Scientist: The target is a DUF2384 domain-containing protein from Pseudomonas.

Target sequence: MLPIDVDVLRSEYGDRTPTNCLIPGEPGEHSCIVLYRHIRQGINLKDLWGMLSVYDASFRKQVMNCILGVPIPINQRRPSSKSPTRLNPQQSAVAYLYAEVFEQAIAVFGNRELAVKWLVRPCRYLEGCVPLEMVCNVLGYQAVQHYLAGIRYGVYQ

Starting minibinder: SAREDFRKRIEKIAREAAKEFEEKQKKKLGGKPSEEELEEIRQEARELLRVAREFIKPREDVLIDLGLTHEEEVKAVKNFFAKFA

Predicted starting complex, target first:
């Protein structure tokens, strides 16, 4: 992460980035197996609400609806749980993709308000699709991530 | 063109934000700042303006597509200076 990116995220989230809200710890360059294990165990719902706490209620609900509405098998292990504190693995993966997109969008636009404005409106450069709605599908996430990375790092000569 | 109009608006806003940064830094020094301190502040403001231009340039198309109001453009640029000062 570039130094400017760290300062922007620190300003928007205090000392914690969106991904750190969901999976605490120092960001490691190669922590894919650790991330996979956390996602398999399930991201804590409280941590997800914590990550979203800096956004207004309308946006929080929109993101939660996308995460909770991810098509999943009806999983009998979860409906009767007296401890409804964790997302299932599919929801957790989508939640983590949102956290990554939030970090990248905030880095691109320089602040949370612009990032949200971009996320919730049709984007001409994504064929008129709404970026926030794309993230809950892995191919949609990849298109959003690729677009934002192109802006952050520019066209290298 | 839309791109030229955008560039003119953002350039004006960025120069005004850099001036405000300079005035804020001068007041932080308290007493009477030396000419060396004043030049250091001016150089810092010029560097921030340069960084802001480099930050905005690759984002022009997406920012134009967002259709920001003038107030939103001003807020975005000033927030940029506040974060990197």
């Amino acid at each position: 992460m570039l130094p400017i990116d760290v300062d922007v995220l620190r300003s928007e989230y205090g000392d914690r980035t969106p991904t750190n809200c969901l999976i605490p710890g120092e960001p490691g360059e190669h922590s894919c197996i650790v991330l996979y294990r956390h996602i398999r165990q399930g991201i804590n719902l409280k941590d997800l609400w914590g990550m979203l706490s800096v956004y207004d209620a309308s946006f929080r609900k929109q993101v939660m609806n996308c995460i909770l509405g991810v098509p999943i098998p009806i999983n009998q292990r979860r409906p009767s749980s007296k401890s409804p504190t964790r997302l299932n693995p599919q929801q957790s993966a989508v939640a983590y993709l949102y956290a990554e997109v939030f970090e990248q969008a905030i880095a691109v636009f320089g602040n949370r308000e612009l990032a949200v404005k971009w996320l919730v409106r049709p984007c001409r450069y994504l064929e008129g699709c709404v970026p926030l709605e794309m993230v809950c599908n892995v191919l949609g996430y990849q298109a959003v991530q690729h677009y934002l990375a192109g802006i952050r790092y520019g066209v290298y000569q | 063109s839309a791109r030229e109009d955008f560039r003119k608006r953002i350039e004006k806003i960025a120069r005004e934000a850099a001036k405000e940064f300079e005035e804020k830094q001068k007041k932080k020094l308290g007493g009477k700042p030396s000419e060396e301190e004043l030049e250091e502040i001016r150089q810092e403001a010029r560097e921030l303006l340069r960084v802001a231009r480099e930050f905005i340039k690759p984002r022009e198309d997406v920012l134009i597509d967002l259709g920001l109001t003038h107030e939103e453009e001003v807020k975005a640029v000033k927030n940029f200076f506040a974060k990197f000062a």

Every structure and binding verdict here comes from computation, not experiment.

What does binder Leu66 to Met do? The leucine rests against target Phe109, Lys117 and Trp118, its backbone hydrogen-bonding to Arg121.

Colleague: The predicted effect is positive, making this the baseline. Met66 loses the hydrogen bond but keeps the packing and adds target Leu114. Its flexible chain probably fits this largely hydrophobic patch better.

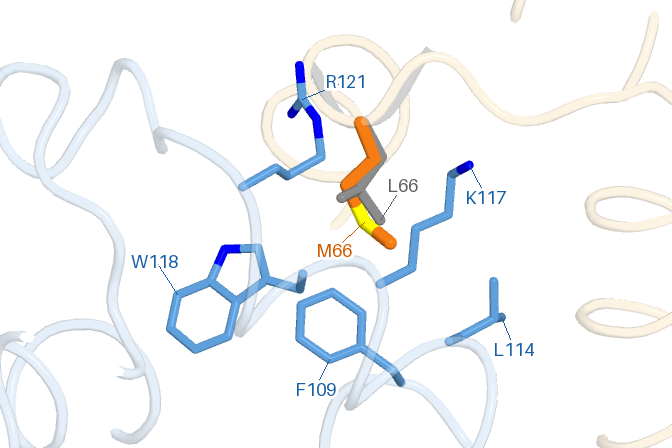
Leu66 to Met (old side chain gray, new orange) among target Phe109, Leu114, Lys117 and Trp118 (blue). These views use one predicted model apiece and draw its polar contacts as dashes; the discussion ignores those that don't recur across predictions.

Scientist: And Leu68 to Lys? This loop leucine lies against target Leu114 and Lys117.

Colleague: Binding becomes far less likely, by the model. Lys68 only grazes Leu114, and its charge may be unwelcome beside Lys117.

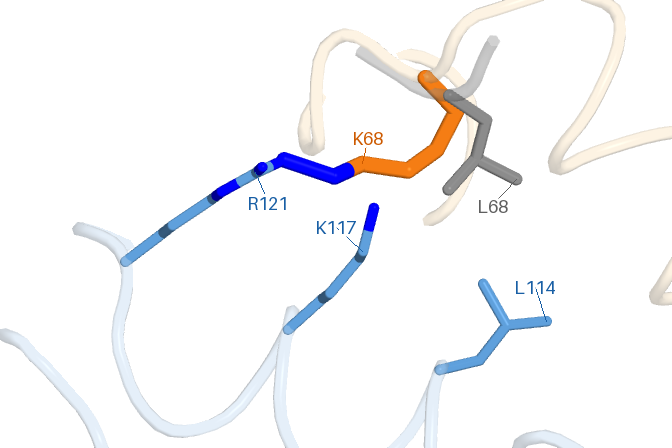
Leu68 to Lys near target Leu114 and Lys117.

Scientist: What about Val62 to Gly? In helix 2, the valine contacts target Phe109, Trp118, Tyr147 and Ile151.

Colleague: The predicted effect is strongly negative, with no reliable placement of the binder. Glycine presumably leaves a hydrophobic cavity and loosens the helix.

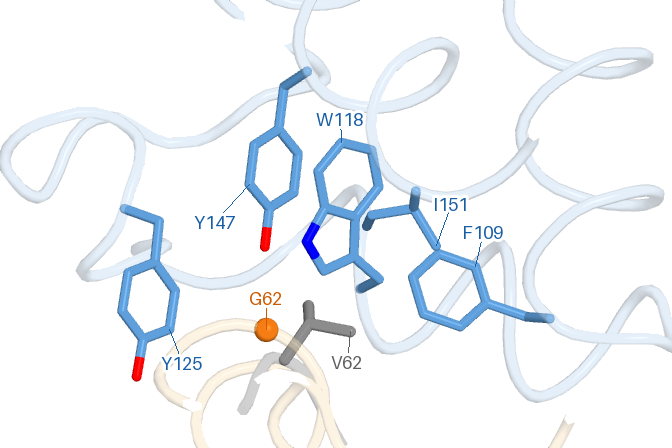
Val62 to Gly, overlaid on the baseline pose, with target Phe109, Trp118, Tyr147 and Ile151.

Scientist: Take Ala76 to Met with Lys83 to Arg, in helix 3. The alanine brushes target Leu114; the lysine touches Val8 and hydrogen-bonds to Ser11.

Colleague: This variant is more likely to bind, by the model, and becomes the baseline. Met76 packs against Leu114 and binder Phe55 settles against target Phe109, while Arg83 only skims Val8 and Ser11. Extra hydrophobic contact may help, though neither replacement is isolated.

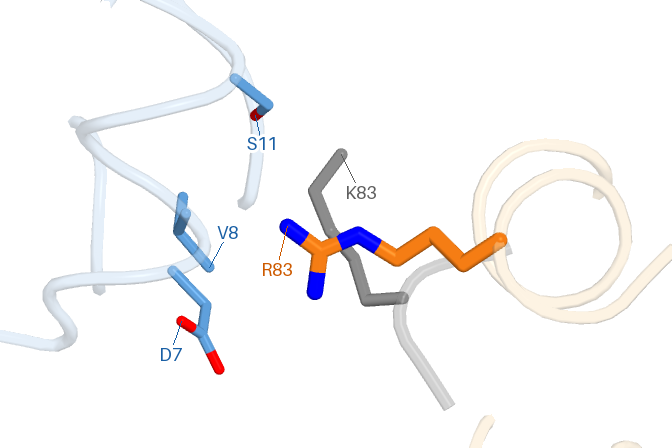
Lys83 to Arg beside target Asp7, Val8 and Ser11.

Scientist: Suppose we combine Met66 to Trp and Arg83 to Lys. The methionine sits among target Phe109, Leu114, Lys117 and Trp118; the arginine skims Val8 and Ser11.

Colleague: The model finds binding much less likely and gives no dependable complex. Earlier baselines tolerated Lys83, so I suspect tryptophan is too bulky.

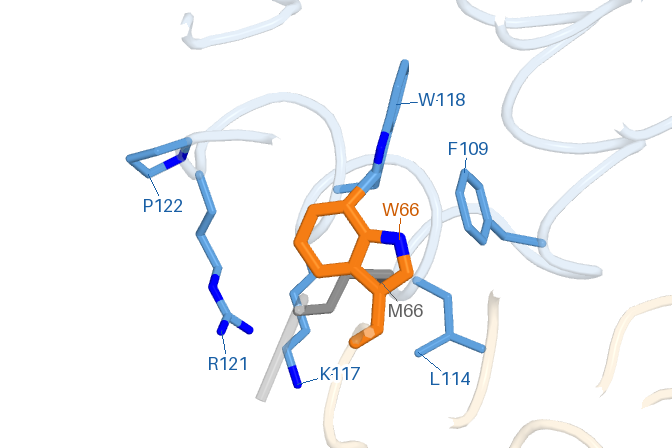
Met66 to Trp among target Phe109, Leu114, Lys117 and Trp118.

Scientist: How about Phe55 to Leu plus Leu63 to Tyr? Both original residues lean on target Phe109.

Colleague: Together they have a large negative predicted effect. Leu55 contacts target Ile4 instead, Tyr63 stays on Phe109, and binder Asp65 stops packing against target Arg124. The fit around Phe109 may be disturbed, but the contacts don't single out a cause.

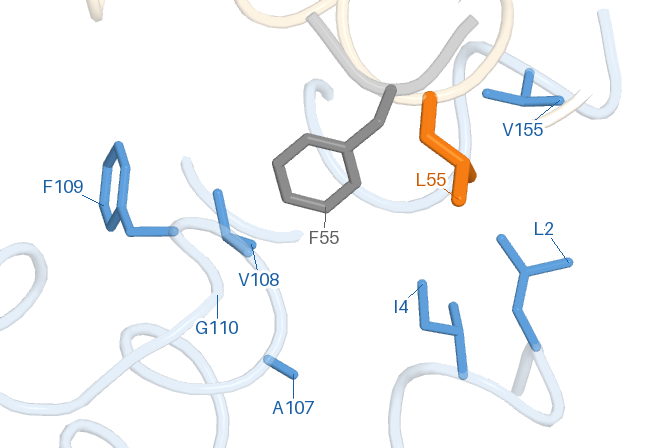
Phe55 to Leu near target Ile4 and Phe109.

Scientist: What of Asp65 to Ile? The aspartate hydrogen-bonds to the backbone of target Arg124 and lies against that residue and Tyr125.

Colleague: It is far less likely to bind, by the model, and its position is uncertain. Isoleucine offers neither a hydrogen-bonding side chain nor a charge to complement Arg124, which probably matters.

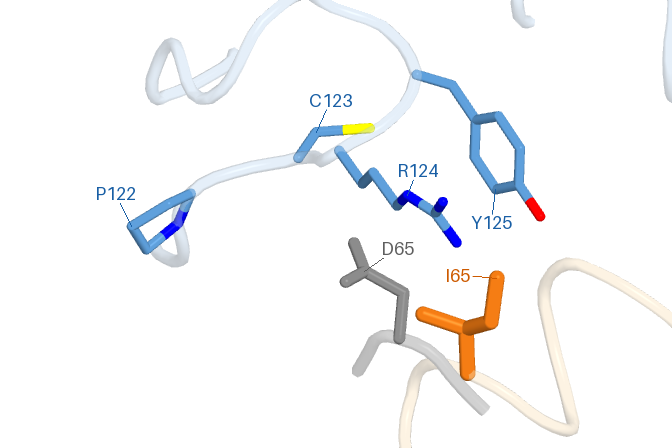
Asp65 to Ile beside target Arg124 and Tyr125.

Scientist: Consider Arg59 to Asp with Glu72 to Gln. The arginine hydrogen-bonds to target Val108's backbone and packs against Val108 and Ile151; the glutamate forms a salt bridge with Lys117.

Colleague: The prediction is sharply negative, without a trustworthy binding mode. Aspartate cannot donate that hydrogen bond and glutamine lacks the charge, so either could be responsible.

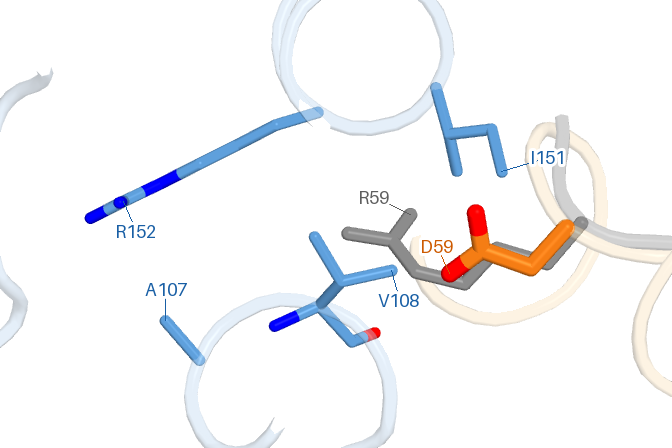
Arg59 to Asp, overlaid on the baseline pose, near target Val108 and Ile151.

Scientist: And Phe55 to Tyr, Asp65 to Ala and Lys75 to Asp? The originals meet target Phe109, the Arg124–Tyr125 loop and, through a salt bridge, Glu113, respectively.

Colleague: Predicted binding falls steeply, and no convincing complex emerges. Ala65 cannot make the aspartate's hydrogen bond, and Asp75 may repel Glu113.

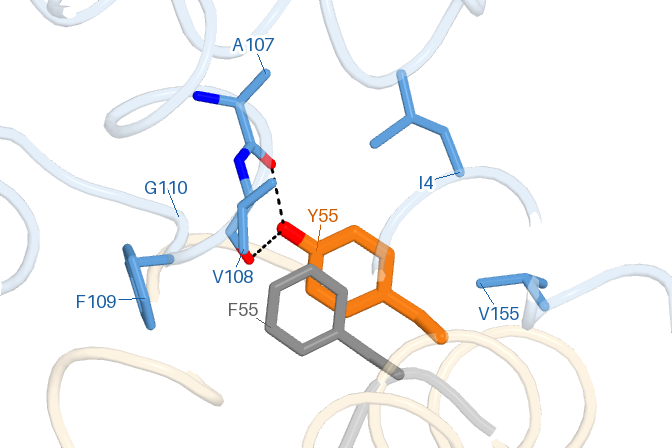
Phe55 to Tyr near target Val108 and Phe109.

Scientist: What happens with Val62 to Phe and Leu68 to Trp? The valine now touches target Phe109, Tyr147 and Ile151; the leucine, Leu114 and Lys117.

Colleague: The model rates this much less likely to bind and cannot place it securely. Both sites stay hydrophobic, so crowding by one or both rings is plausible.

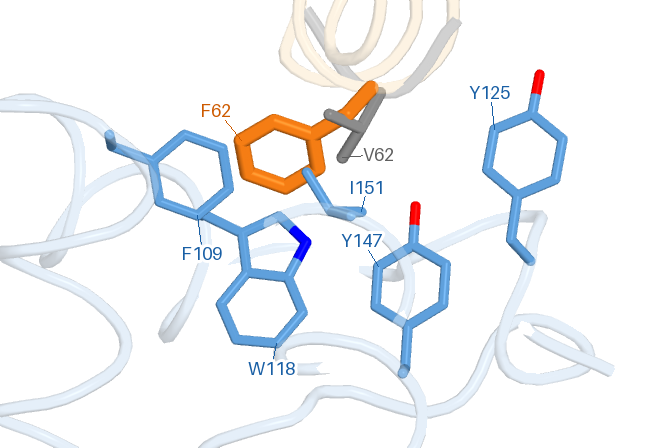
Val62 to Phe, overlaid on the baseline pose, with target Phe109, Tyr147 and Ile151.

Scientist: Then Met66 to Asp with Arg83 to Ile? The methionine covers the target's patch around Phe109 and Trp118, while the arginine lightly touches Val8 and Ser11.

Colleague: The predicted effect is heavily negative, leaving the pose unresolved. Burying a charge against those rings is probably costly, though Ile83 may contribute.

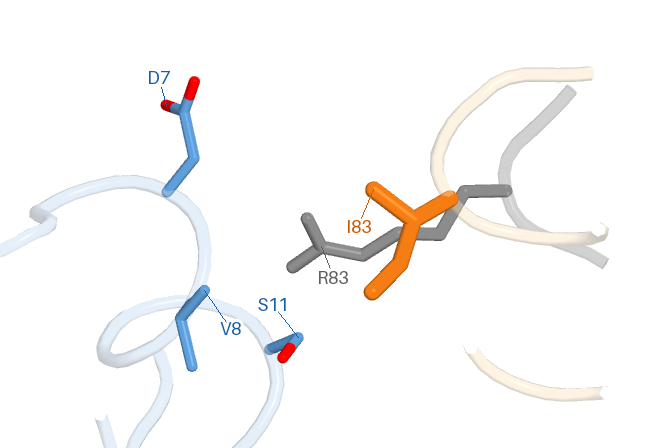
Arg83 to Ile, overlaid on the baseline pose, near target Asp7, Val8 and Ser11.

Scientist: How do Phe55 to Ile, Arg59 to Glu and Gly67 to Tyr fare? Phe55 contacts target Phe109, Arg59 holds Val108 and Ile151, and Gly67 brushes Lys117.

Colleague: Binding is far less likely, by the model, with no settled arrangement. An acid at 59 again forfeits the hydrogen bond, and replacing glycine may strain the binder's loop; the effects can't be separated.

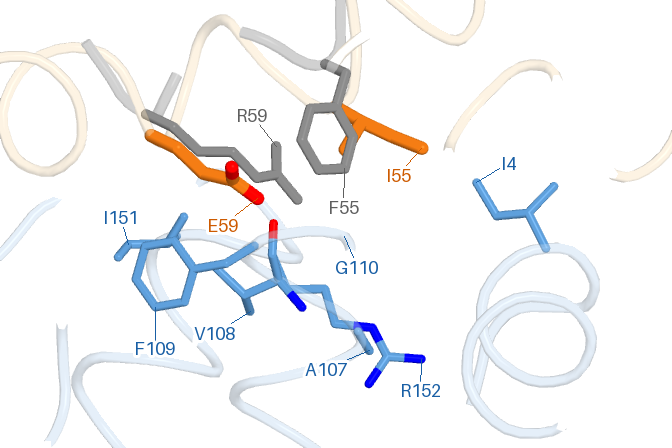
Arg59 to Glu and Phe55 to Ile near target Val108, Phe109 and Ile151.

Scientist: Take Phe55 to Ala with Asp65 to Ala, at the contacts with target Phe109 and with Arg124 and Tyr125.

Colleague: That has a strongly negative predicted effect. Ala55 makes no lasting contact, Ala65 hardly reaches Tyr125, and binder Asp61 loses its packing there. New contacts from binder Gly67 to target Lys117 and Glu72 to Leu114 apparently cannot compensate.

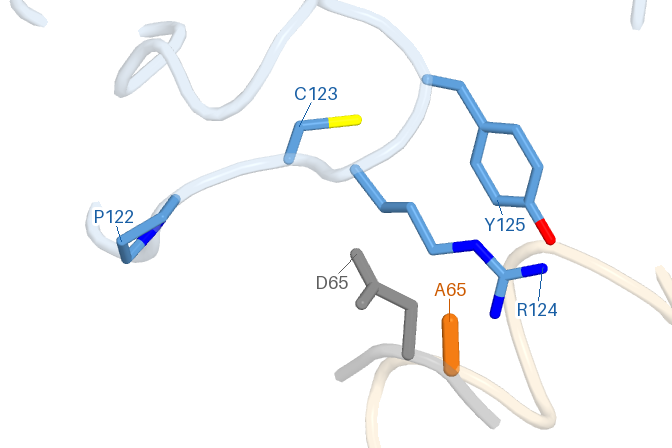
Asp65 to Ala beside target Arg124 and Tyr125.

Scientist: What about Pro58 to Arg, Asn79 to Asp and Ala82 to Gly? The proline grazes target Ile151, the asparagine grazes Gly110, and the alanine has no stable contact.

Colleague: The model makes this more likely to bind, so all three enter the baseline. Arg58 hydrogen-bonds to the backbones of target Ile151 and Arg152, Asp79 hydrogen-bonds to Asn111, and Gly82 stays clear. Binder Asp65 gains a salt bridge to Arg124, while Phe55 eases off Phe109. The added polar contacts plausibly explain the gain.

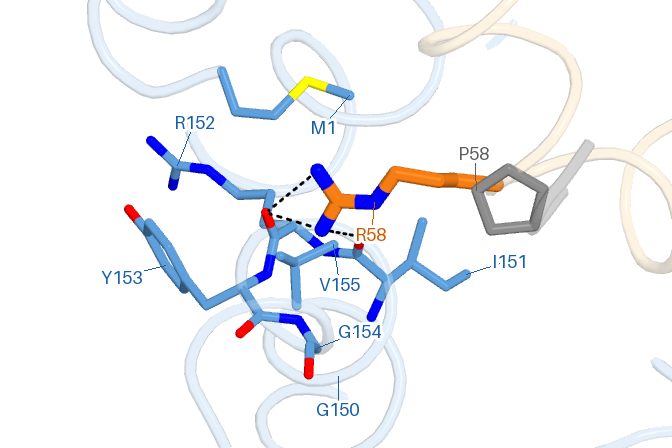
Pro58 to Arg near target Ile151 and Arg152.

Scientist: And Glu54 to Gln, Leu63 to Thr and Met66 to Gln? Glu54 has no regular partner, Leu63 touches target Phe109, and Met66 spans Phe109, Leu114, Lys117 and Trp118.

Colleague: The predicted effect is negative and large. Gln54 remains unengaged and Thr63 loses Phe109. Gln66 keeps Phe109 and Trp118 and makes hydrogen bonds with Leu114 and Arg121, but these seem a poor trade for hydrophobic packing.

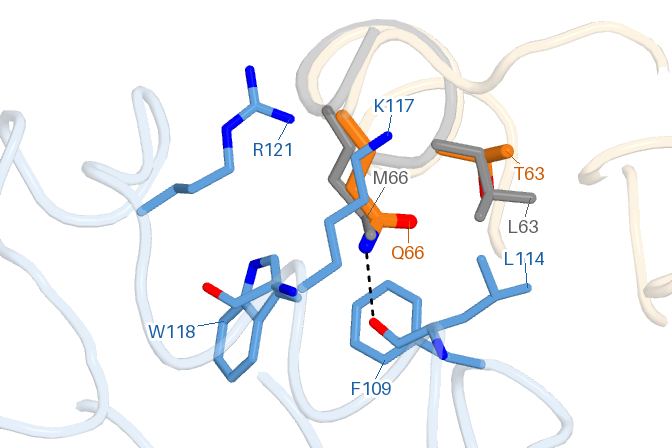
Met66 to Gln and Leu63 to Thr near target Phe109, Leu114 and Trp118.

Scientist: Suppose we change Ile10 to Met and Val51 to Ala. Neither original consistently touches the target.

Colleague: The predicted effect is positive, and both join the baseline. Met10 stays off the interface, Ala51 just brushes target Met1, and binder Arg83 loses polar links to Ser11 and Glu12. The contacts don't explain the gain.

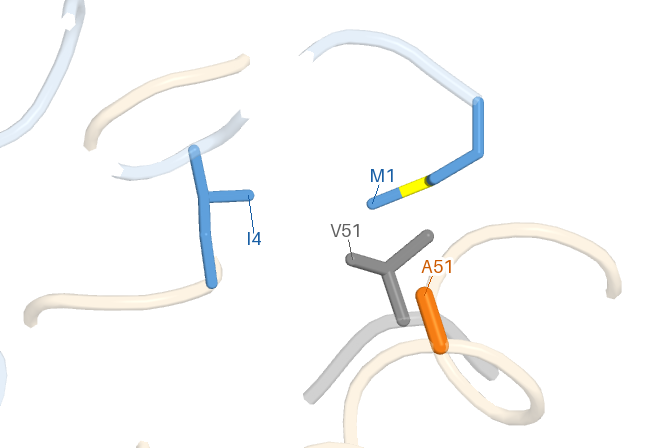
Val51 to Ala near target Met1 and Ile4.

Scientist: What does Phe55 to Tyr do alone? The ring now only skims target Ala107 through Gly110.

Colleague: The prediction is essentially unchanged, so the baseline keeps Phe55. Tyr55 hydrogen-bonds to target Val108's backbone, perhaps offset by binder Lys75 losing its salt bridge to Glu113 and Phe84 losing Leu2. This suggests the earlier Tyr55 variant suffered from its other replacements.

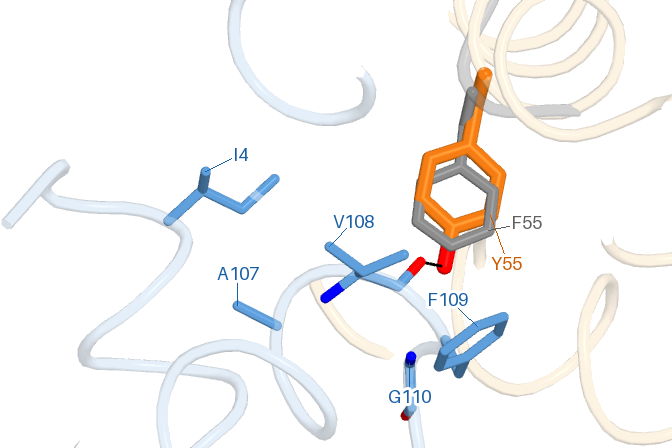
Phe55 to Tyr beside target Val108 and Phe109.

Scientist: How about Leu63 to Met with Phe80 to Pro? They rest on target Phe109 and Ile4, respectively.

Colleague: The variant is much less likely to bind, by the model, and lacks a credible pose. Proline probably disrupts helix 3 as well as removing the ring, though Met63 isn't cleared.

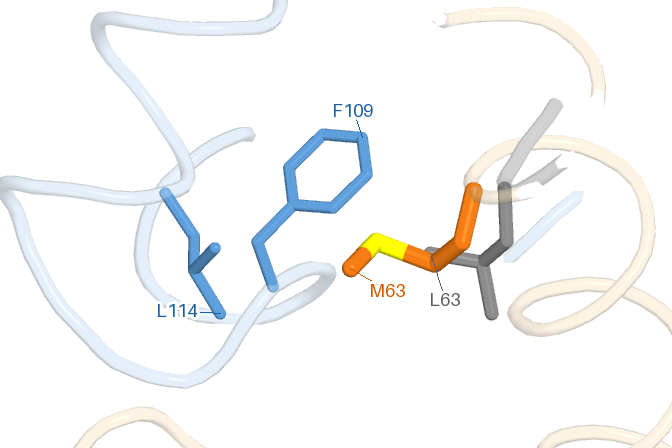
Leu63 to Met near target Phe109 and Leu114.

Scientist: Which design comes out best overall?

Colleague: The one carrying Met10, Ala51, Arg58, Met66, Met76, Asp79, Gly82 and Arg83. By the model, it is far more likely to bind than the start, with a confidently predicted interface.

Final sequence: SAREDFRKRMEKIAREAAKEFEEKQKKKLGGKPSEEELEEIRQEARELLRAAREFIKRREDVLIDMGLTHEEEVKMVKDFFGRFA

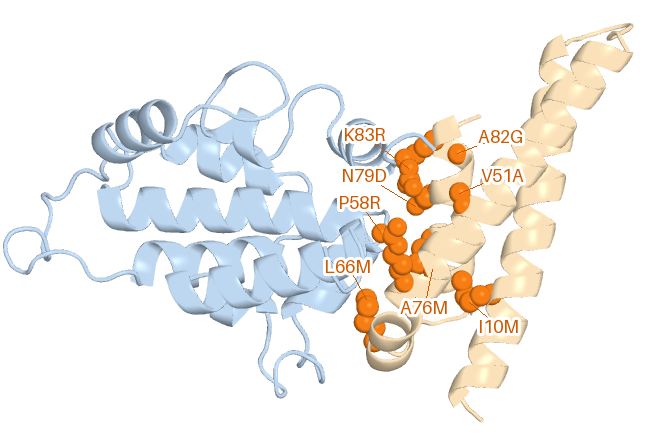
The final complex, target pale blue and binder pale orange, with changed side chains as orange spheres.

Scientist: So what does this target want from a binder?

Colleague: The predictions favor medium-sized hydrophobic side chains at the center: binder Val62, Leu63 and Met66 around target Phe109, and Leu68 and Met76 on Leu114. Binder Phe80 and Phe84 cover target Ile4, while position 55 accepts Phe or Tyr.

Around these, they favor matched polar partners: binder Asp65 for target Arg124, Glu72 for Lys117, Lys75 for Glu113, Asp79 for Asn111, and Arg58 and Arg59 for the backbones of Arg152 and Val108.

They disfavor glycine at 62, lysine at 68 and isoleucine at 65. With less certainty, because these came in combinations, they also argue against large rings at 62, 66 or 68, polar residues at 63 or 66, acids at 59 or 75, and proline within helix 3.